# A minibinder at the strand edge of a flavin reductase

The starting design is an 83-residue minibinder that lays a short strand and a helix against the strands of its target, a flavin reductase from Thermoprotei. All structures and binding outcomes here are computed predictions, not experimental measurements.

Target sequence: MDDHERKELLKKFMRKVAQPVFIVTAKAGESFAGFTASSVTSLSLNPPLFMVGVEKGTNSEKVMREAKSFAISILVEGQEWIARKMAERVPALEKLSSVGYVLINDVPVIKDSQAYVILEKRGIWDIGDHIVVVGEVIDGIVRDFSKPLVYHEREYTTSC

Starting design: SSSFTFDPDFLKEVASTPLGKKFLEKMLERMKNAPPLKGIRAIKLAITAMVRLFRRAKEGFKSEEEVEEALDEFDEFMEFLSS

Backbone model:
């Protein structure tokens, strides 16, 4: 199996995996990052760490390298349009203004988010065509909600 | 190859006290000279352990004994990960 075949296999396999839907947001000076992500993973409970994959060569990488802090928000049923909008390849501030955001201690957070965390960046793991941003949870809110949004078969849907 | 780089602001906080600075200098030397870890799992565990120890340093070591204890803990853990 050559490299192209292996890459296509990975893509096909990942389509079959139900993936969580997160929005990652950050601000560095006057620059914003905001994108729909499924590459968010809990790394540790103590200390409370998350890892976020970010594609190299993007504005998001540039902002995430510079930002001191960032946020991760969970989307729920009825917020599929936010996930689609934040996945668009347009300037981050335009997307954020369109979906609505607030600043919490100078960190952008999706407006009306039912669950979000604020993180301080602890470091960056440079690997392949991505960087992995490691953040430590310092604040957040988790409200009761019934159905988180998931990404499966190239569609946004809900859990059962 | 891959590499992990600590956030500069985090490192500044760790180095804000004399004992924190002493710890940081000794940790960075260990990281520079550490043999490569095998596998993603070992690397993730090492990152977690380092962040934990740097948090302790940021909160403040009370003595040089605490600094040496933290460094010994790191050495023992890295030996475990390398085994």
């Amino acid at each position: 199996m050559d490299d192209h075949e292996r890459k296509e296999l990975l893509k096909k396999f990942m389509r079959k995996v139900a993936q969580p839907v997160f929005i990652v947001t950050a601000k560095a000076g006057e620059s914003f990052a905001g994108f729909t992500a499924s590459s968010v993973t809990s790394l540790s409970l103590n200390p409370p760490l998350f890892m976020v994959g970010v594609e190299k060569g993007t504005n998001s990488e540039k902002v995430m390298r510079e930002a001191k802090s960032f946020a991760i928000s969970i989307l729920v049923e009825g917020q599929e349009w936010i996930a689609r909008k934040m996945a668009e390849r347009v300037p981050a501030l335009e997307k954020l203004s369109s979906v609505g955001y607030v600043l919490i201690n100078d960190v952008p957070v999706i407006k009306d988010s039912q669950a979000y965390v604020i993180l301080e960046k602890r470091g960056i793991w440079d690997i392949g065509d991505h960087i992995v941003v490691v953040g430590e949870v310092i604040d957040g809110i988790v409200r009761d909600f019934s159905k988180p949004l998931v990404y499966h078969e190239r569609e946004y849907t809900t859990s059962c | 190859s891959s590499s992990f780089t600590f956030d500069p602001d985090f490192l500044k906080e760790v180095a804000s006290t004399p004992l924190g600075k002493k710890f940081l200098e000794k940790m960075l030397e260990r990281m520079k000279n550490a043999p490569p870890l095998k596998g993603i799992r070992a690397i993730k565990l090492a990152i977690t352990a380092m962040v934990r120890l740097f948090r302790r340093a940021k909160e403040g070591f009370k003595s040089e004994e605490e600094v040496e204890e933290a460094l010994d803990e790191f050495d023992e853990f890295m030996e475990f990960l390398s085994s």

Binder S3, T5 and D7 form backbone hydrogen bonds with target D126, I124 and R122, respectively, while binder F4 rests against target G123, I124, W125 and V134. The binder's third helix runs from target W125, met by I40, I43 and I47, to target P47, met by R52 and R55. Binder E13 and K58 lie near like charges, target E120 and R122.

## The third helix and the ends of the strand

In round 1, predicted binding moves upward with S16A + I43Q + T48V, which becomes the running best. On the third helix, T48 only grazes the target, whereas V48 settles against target L43 and S44, plausibly because a methyl suits the leucine better than a hydroxyl does. Q43 keeps the contact with target W125, and position 16 makes no lasting contact. No single mutation can be credited.

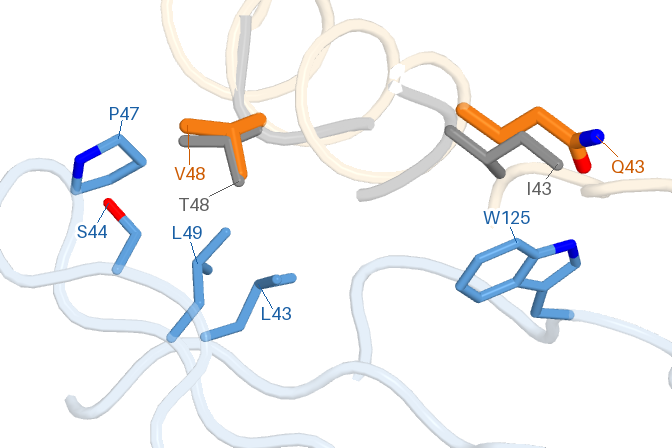
T48V and I43Q beside target L43, S44 and W125, with old side chains gray, new ones orange and target residues blue. The close-ups each come from a single predicted structure, whose polar contacts are dashed; the text goes by what most predictions agree on, which may be fewer bonds.

In round 2, F10W + R52Q is predicted to make the design bind worse, and is dropped. On the first helix, W10 leans on target R122 as F10 does. Q52 still touches target P47 but gives up the positive charge and the hydrogen bond to the target N46 backbone, either of which may matter.

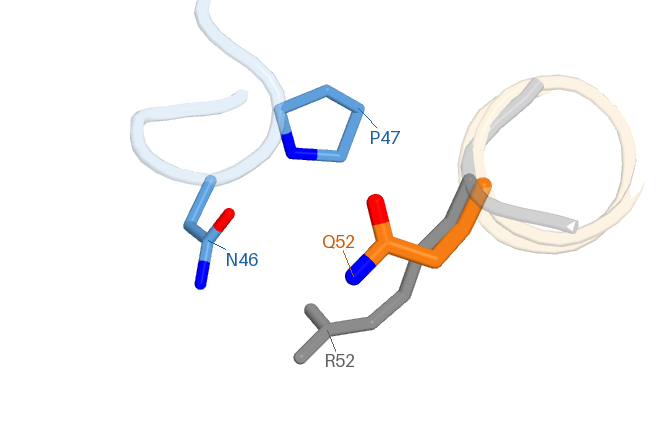
R52Q beside target N46 and P47.

For round 3's D7K + R52Y, we would expect binding far weaker than the running best's. The binder cannot be placed reliably, so its new contacts are unknown. D7, in the loop after the binder's strand, forms a salt bridge with target K121, and lysine could turn that attraction into repulsion.

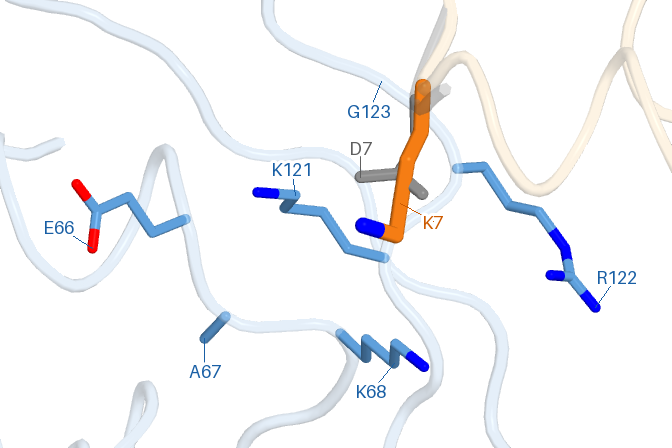
D7K beside target K68, K121 and R122.

Modelling F10W + R52K in round 4 suggests about unchanged binding, so the running best stands. W10 again meets target R122, and K52 touches target P47 without bonding to N46. Only position 52 differs from round 2, so lysine outdoes glutamine here, suggesting that charge matters more than that hydrogen bond.

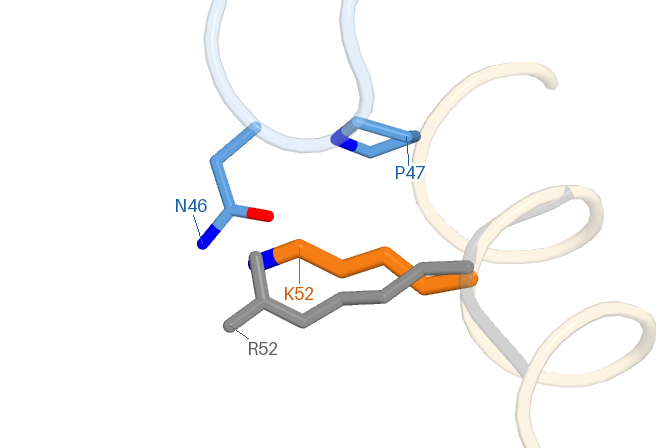
R52K beside target N46 and P47.

Against D7N + R52E in round 5, the running best is predicted to remain the better binder by far. No dependable bound arrangement emerges. Neutralizing the partner of target K121 and reversing the charge beside target N46 could both contribute.

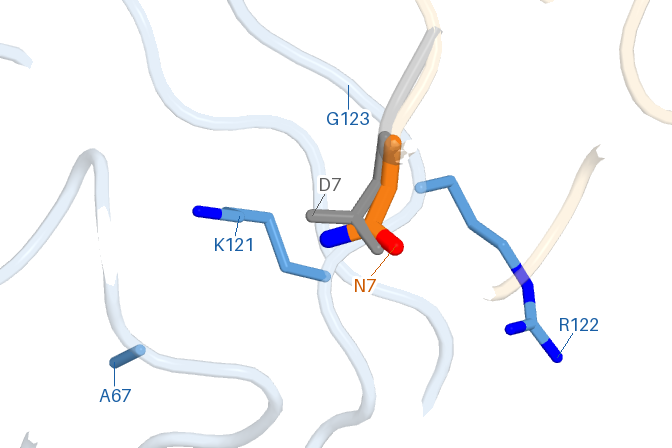
D7N beside target K121 and R122.

Predicted binding after S3N + R55K in round 6 is better than that of the running best, and both mutations are kept. N3, just before the binder's strand, retains the backbone pairing with target D126. K55 preserves arginine's contact with target P47 and its salt bridge to E136. These conserved contacts leave the gain unexplained.

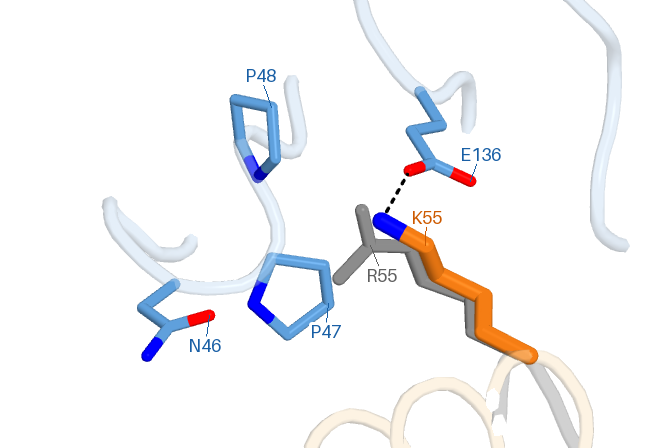
R55K beside target P47 and E136.

In round 7, computed binding moves neither clearly up nor down with R52K + D72K, which is not adopted. K52 trades the hydrogen bond to target N46 for contact with P47, again consistent with a positive charge sufficing. Position 72, on the fourth helix, engages the target in neither form.

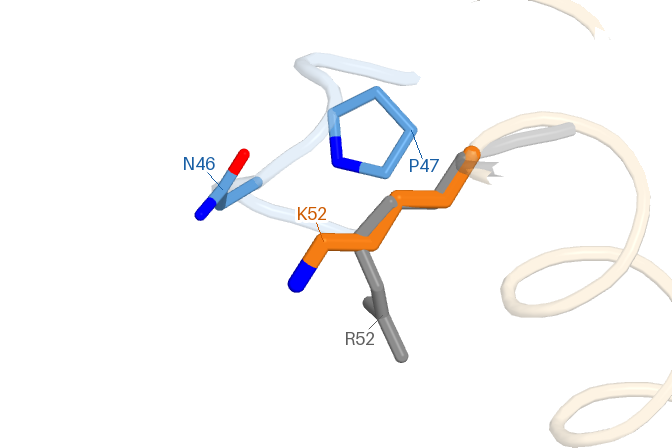
R52K near target N46 and P47.

## Around target W125 and R122

In round 8, F4L + V48Y is predicted to make the design bind far worse, leaving its placement uncertain. Leucine may underfill the space F4 occupies by target W125 and V134, while tyrosine may crowd target L43 and S44, where valine fits.

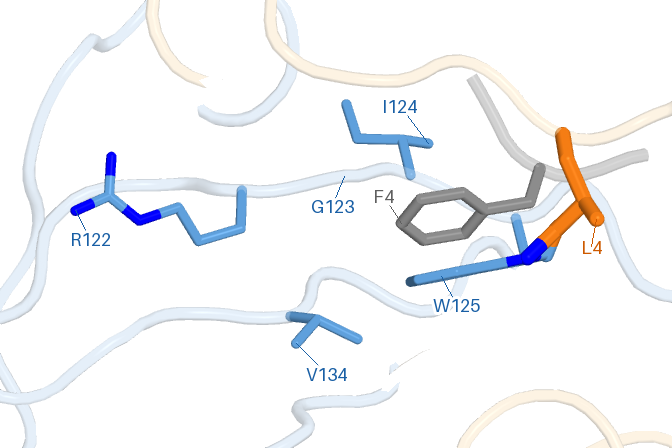
F4L beside target I124, W125 and V134.

For K44I + K58R in round 9, we would expect weaker binding than the running best's. Binder K44 lies along target L43, M51 and W125, but the shorter, branched isoleucine misses M51. Binder V51 also loses target L49, and R58 preserves the like charge near target R122. Thinner packing is a plausible cause.

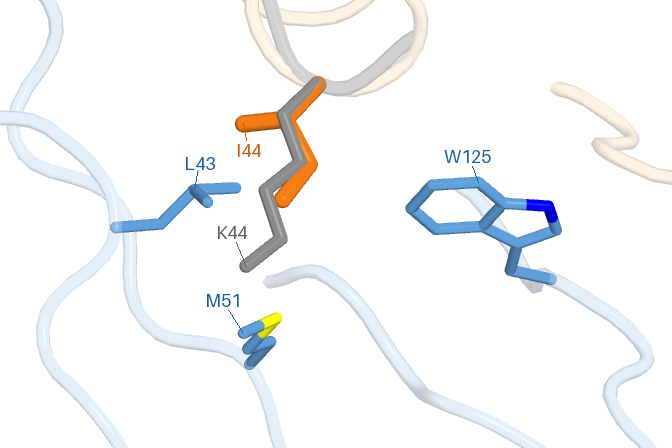
K44I beside target L43, M51 and W125.

Modelling F10S + I40Y in round 10 suggests much poorer binding, with no trustworthy complex to inspect. Serine removes the ring that lies against target R122, and tyrosine puts a larger, more polar group where I40 meets target W125. Either could unsettle the interface.

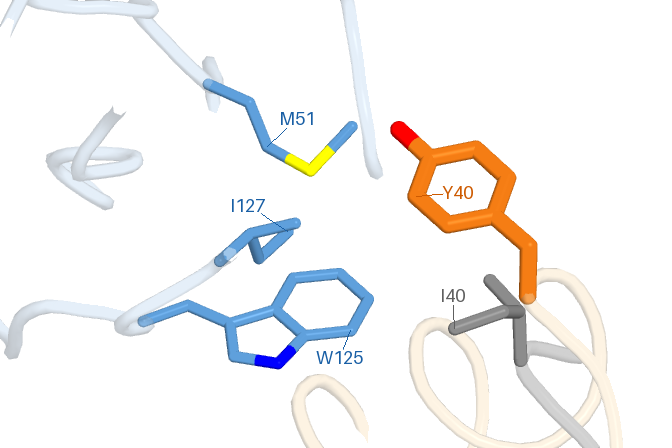
I40Y beside target M51, W125 and I127.

Against F4M + R52F in round 11, the running best is expected to stay much the better binder. The variant has no reliable docked position. Flexible methionine replaces the ring beside target W125, and phenylalanine can supply neither arginine's charge nor its hydrogen bond to target N46, so both ends of the interface may suffer.

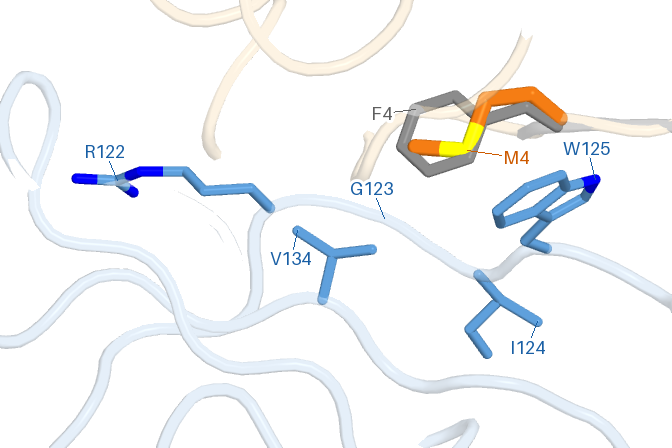
F4M beside target I124, W125 and V134.

Predicted binding after L11E + K58I in round 12 surpasses that of the running best, and the pair is carried forward. Neither new residue holds a target contact, but I58 removes a positive charge near target R122, which probably relieves repulsion. Elsewhere, binder Q43 gains a hydrogen bond to target W125, and R52 regains contact with target P47. An indirect contribution from E11, on the first helix, cannot be excluded.

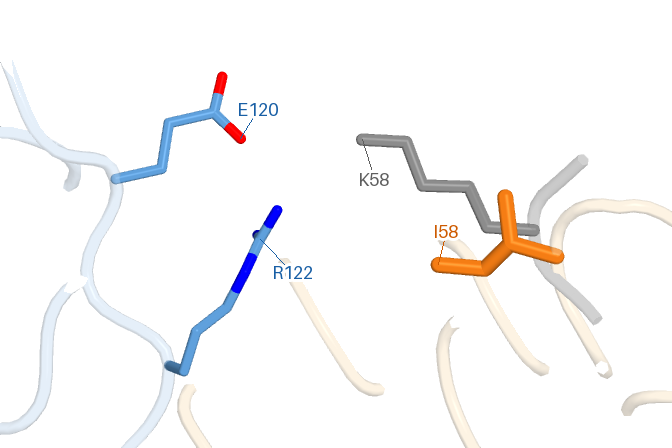
K58I beside target E120 and R122.

## The helix face and the paired strand

In round 13, computed binding moves downward from the running best with T5I + K44R. I5 keeps the backbone bond to target I124, and R44 touches target L43, M51 and W125 just as lysine does. The contacts do not account for the decline.

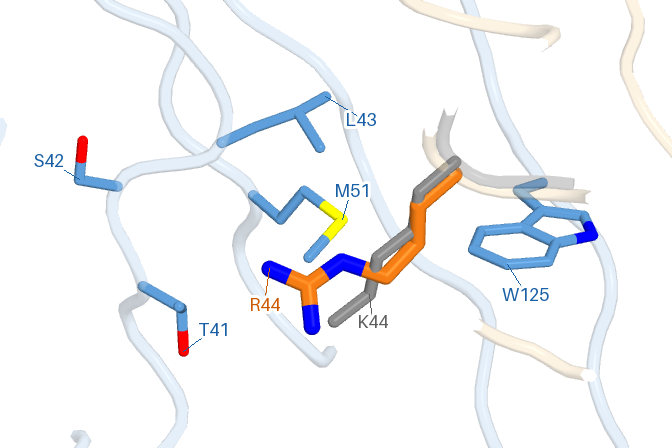
K44R beside target L43, M51 and W125.

In round 14, L45R + V51I is predicted to make the design bind better, giving a new running best. Binder I51 stays against target L49 and R122, though valine's contact with target P47 disappears, as does the bond from binder Q43 to target W125. Position 45 has no persistent contact before or after. Isoleucine's extra carbon may fill the space better, but the contacts alone do not explain the gain.

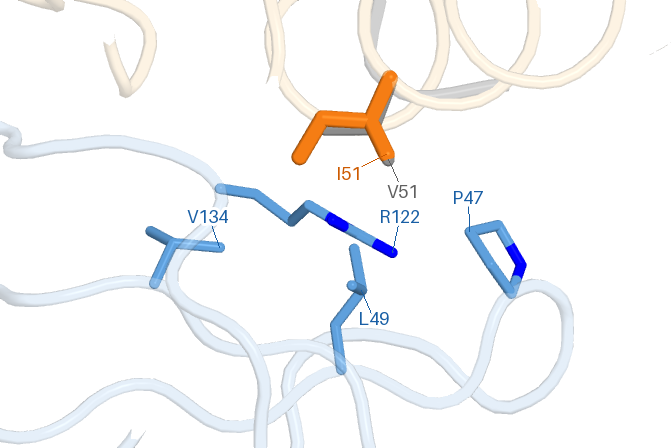
V51I beside target P47, L49 and R122.

For D7Y + R52L in round 15, we would expect weaker binding than the running best's. Y7 keeps the backbone pairing with target R122, adds contact with A67 and K68, and hydrogen-bonds to the backbone of target E66 and K68. However, the salt bridge to target K121 is gone, and uncharged L52 touches target P47 instead of bonding to N46. The added contacts apparently fail to repay these losses.

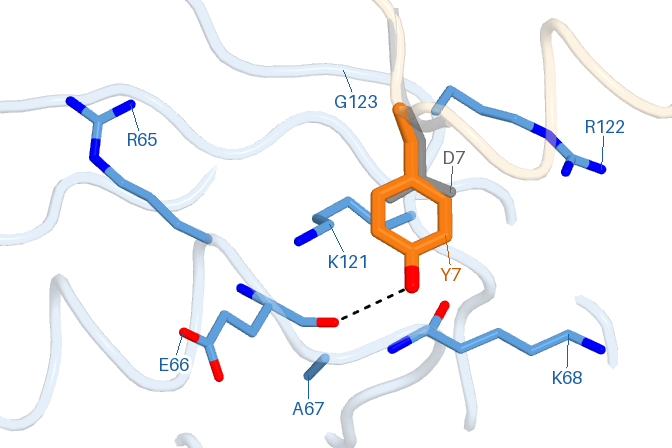
D7Y beside target E66, A67, K68 and K121.

Modelling F4L + D7A in round 16 suggests poorer binding, and the running best is retained. L4 reaches only target W125, losing G123, I124 and V134. A7 keeps the backbone bond to target R122 but cannot form the salt bridge with K121. Binder N3 gains packing against target D126 while losing a hydrogen bond to W125. Backbone pairing thus seems to need support from the side chains.

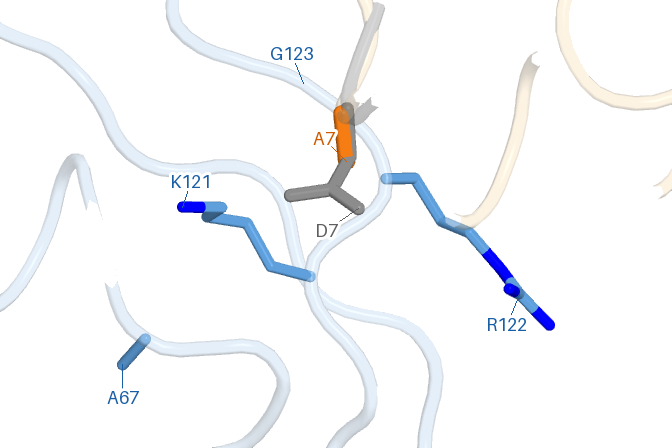
D7A beside target K121 and R122.

## What the target wants

The best design overall comes from round 14 and carries S3N + L11E + S16A + I43Q + L45R + T48V + V51I + R55K + K58I. It is predicted to bind far better than the start, with a confidently modelled interface.

Final design: SSNFTFDPDFEKEVAATPLGKKFLEKMLERMKNAPPLKGIRAQKRAIVAMIRLFKRAIEGFKSEEEVEEALDEFDEFMEFLSS

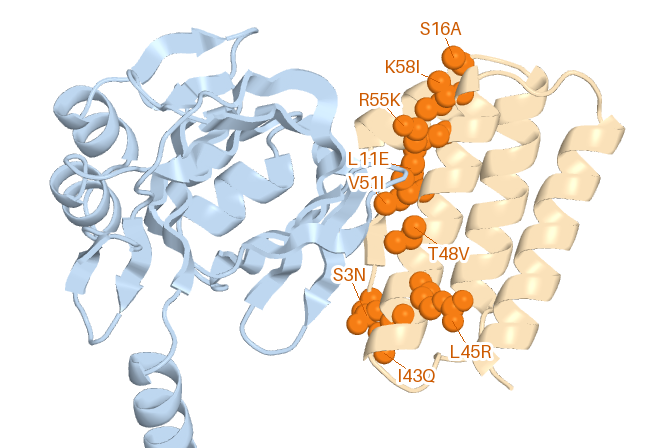
The final complex, with the target pale blue, the binder pale orange and side chains that differ from the start as orange spheres.

The predictions favor a binder strand paired with the target's R122 to D126 edge, with phenylalanine at position 4 covering the patch by target W125 and aspartate at 7 facing target K121. They also favor keeping an aromatic ring at binder position 10 against target R122.

On the third helix, they favor isoleucine at 40 and 47 by target W125, lysine at 44 reaching target M51, and compact hydrophobic residues at 48 and 51 by target L43 and L49. Positive side chains suit position 52, by the target's N46 and P47 loop, and position 55, opposite target E136. An uncharged residue appears preferable at 58.

The predictions disfavor variants that remove the ring at 4 or 10, the acid at 7 or the positive charge at 52, replace lysine at 44, or put tyrosine at 40 or 48. Because the mutations come in combinations, most of these single-position preferences remain inferences.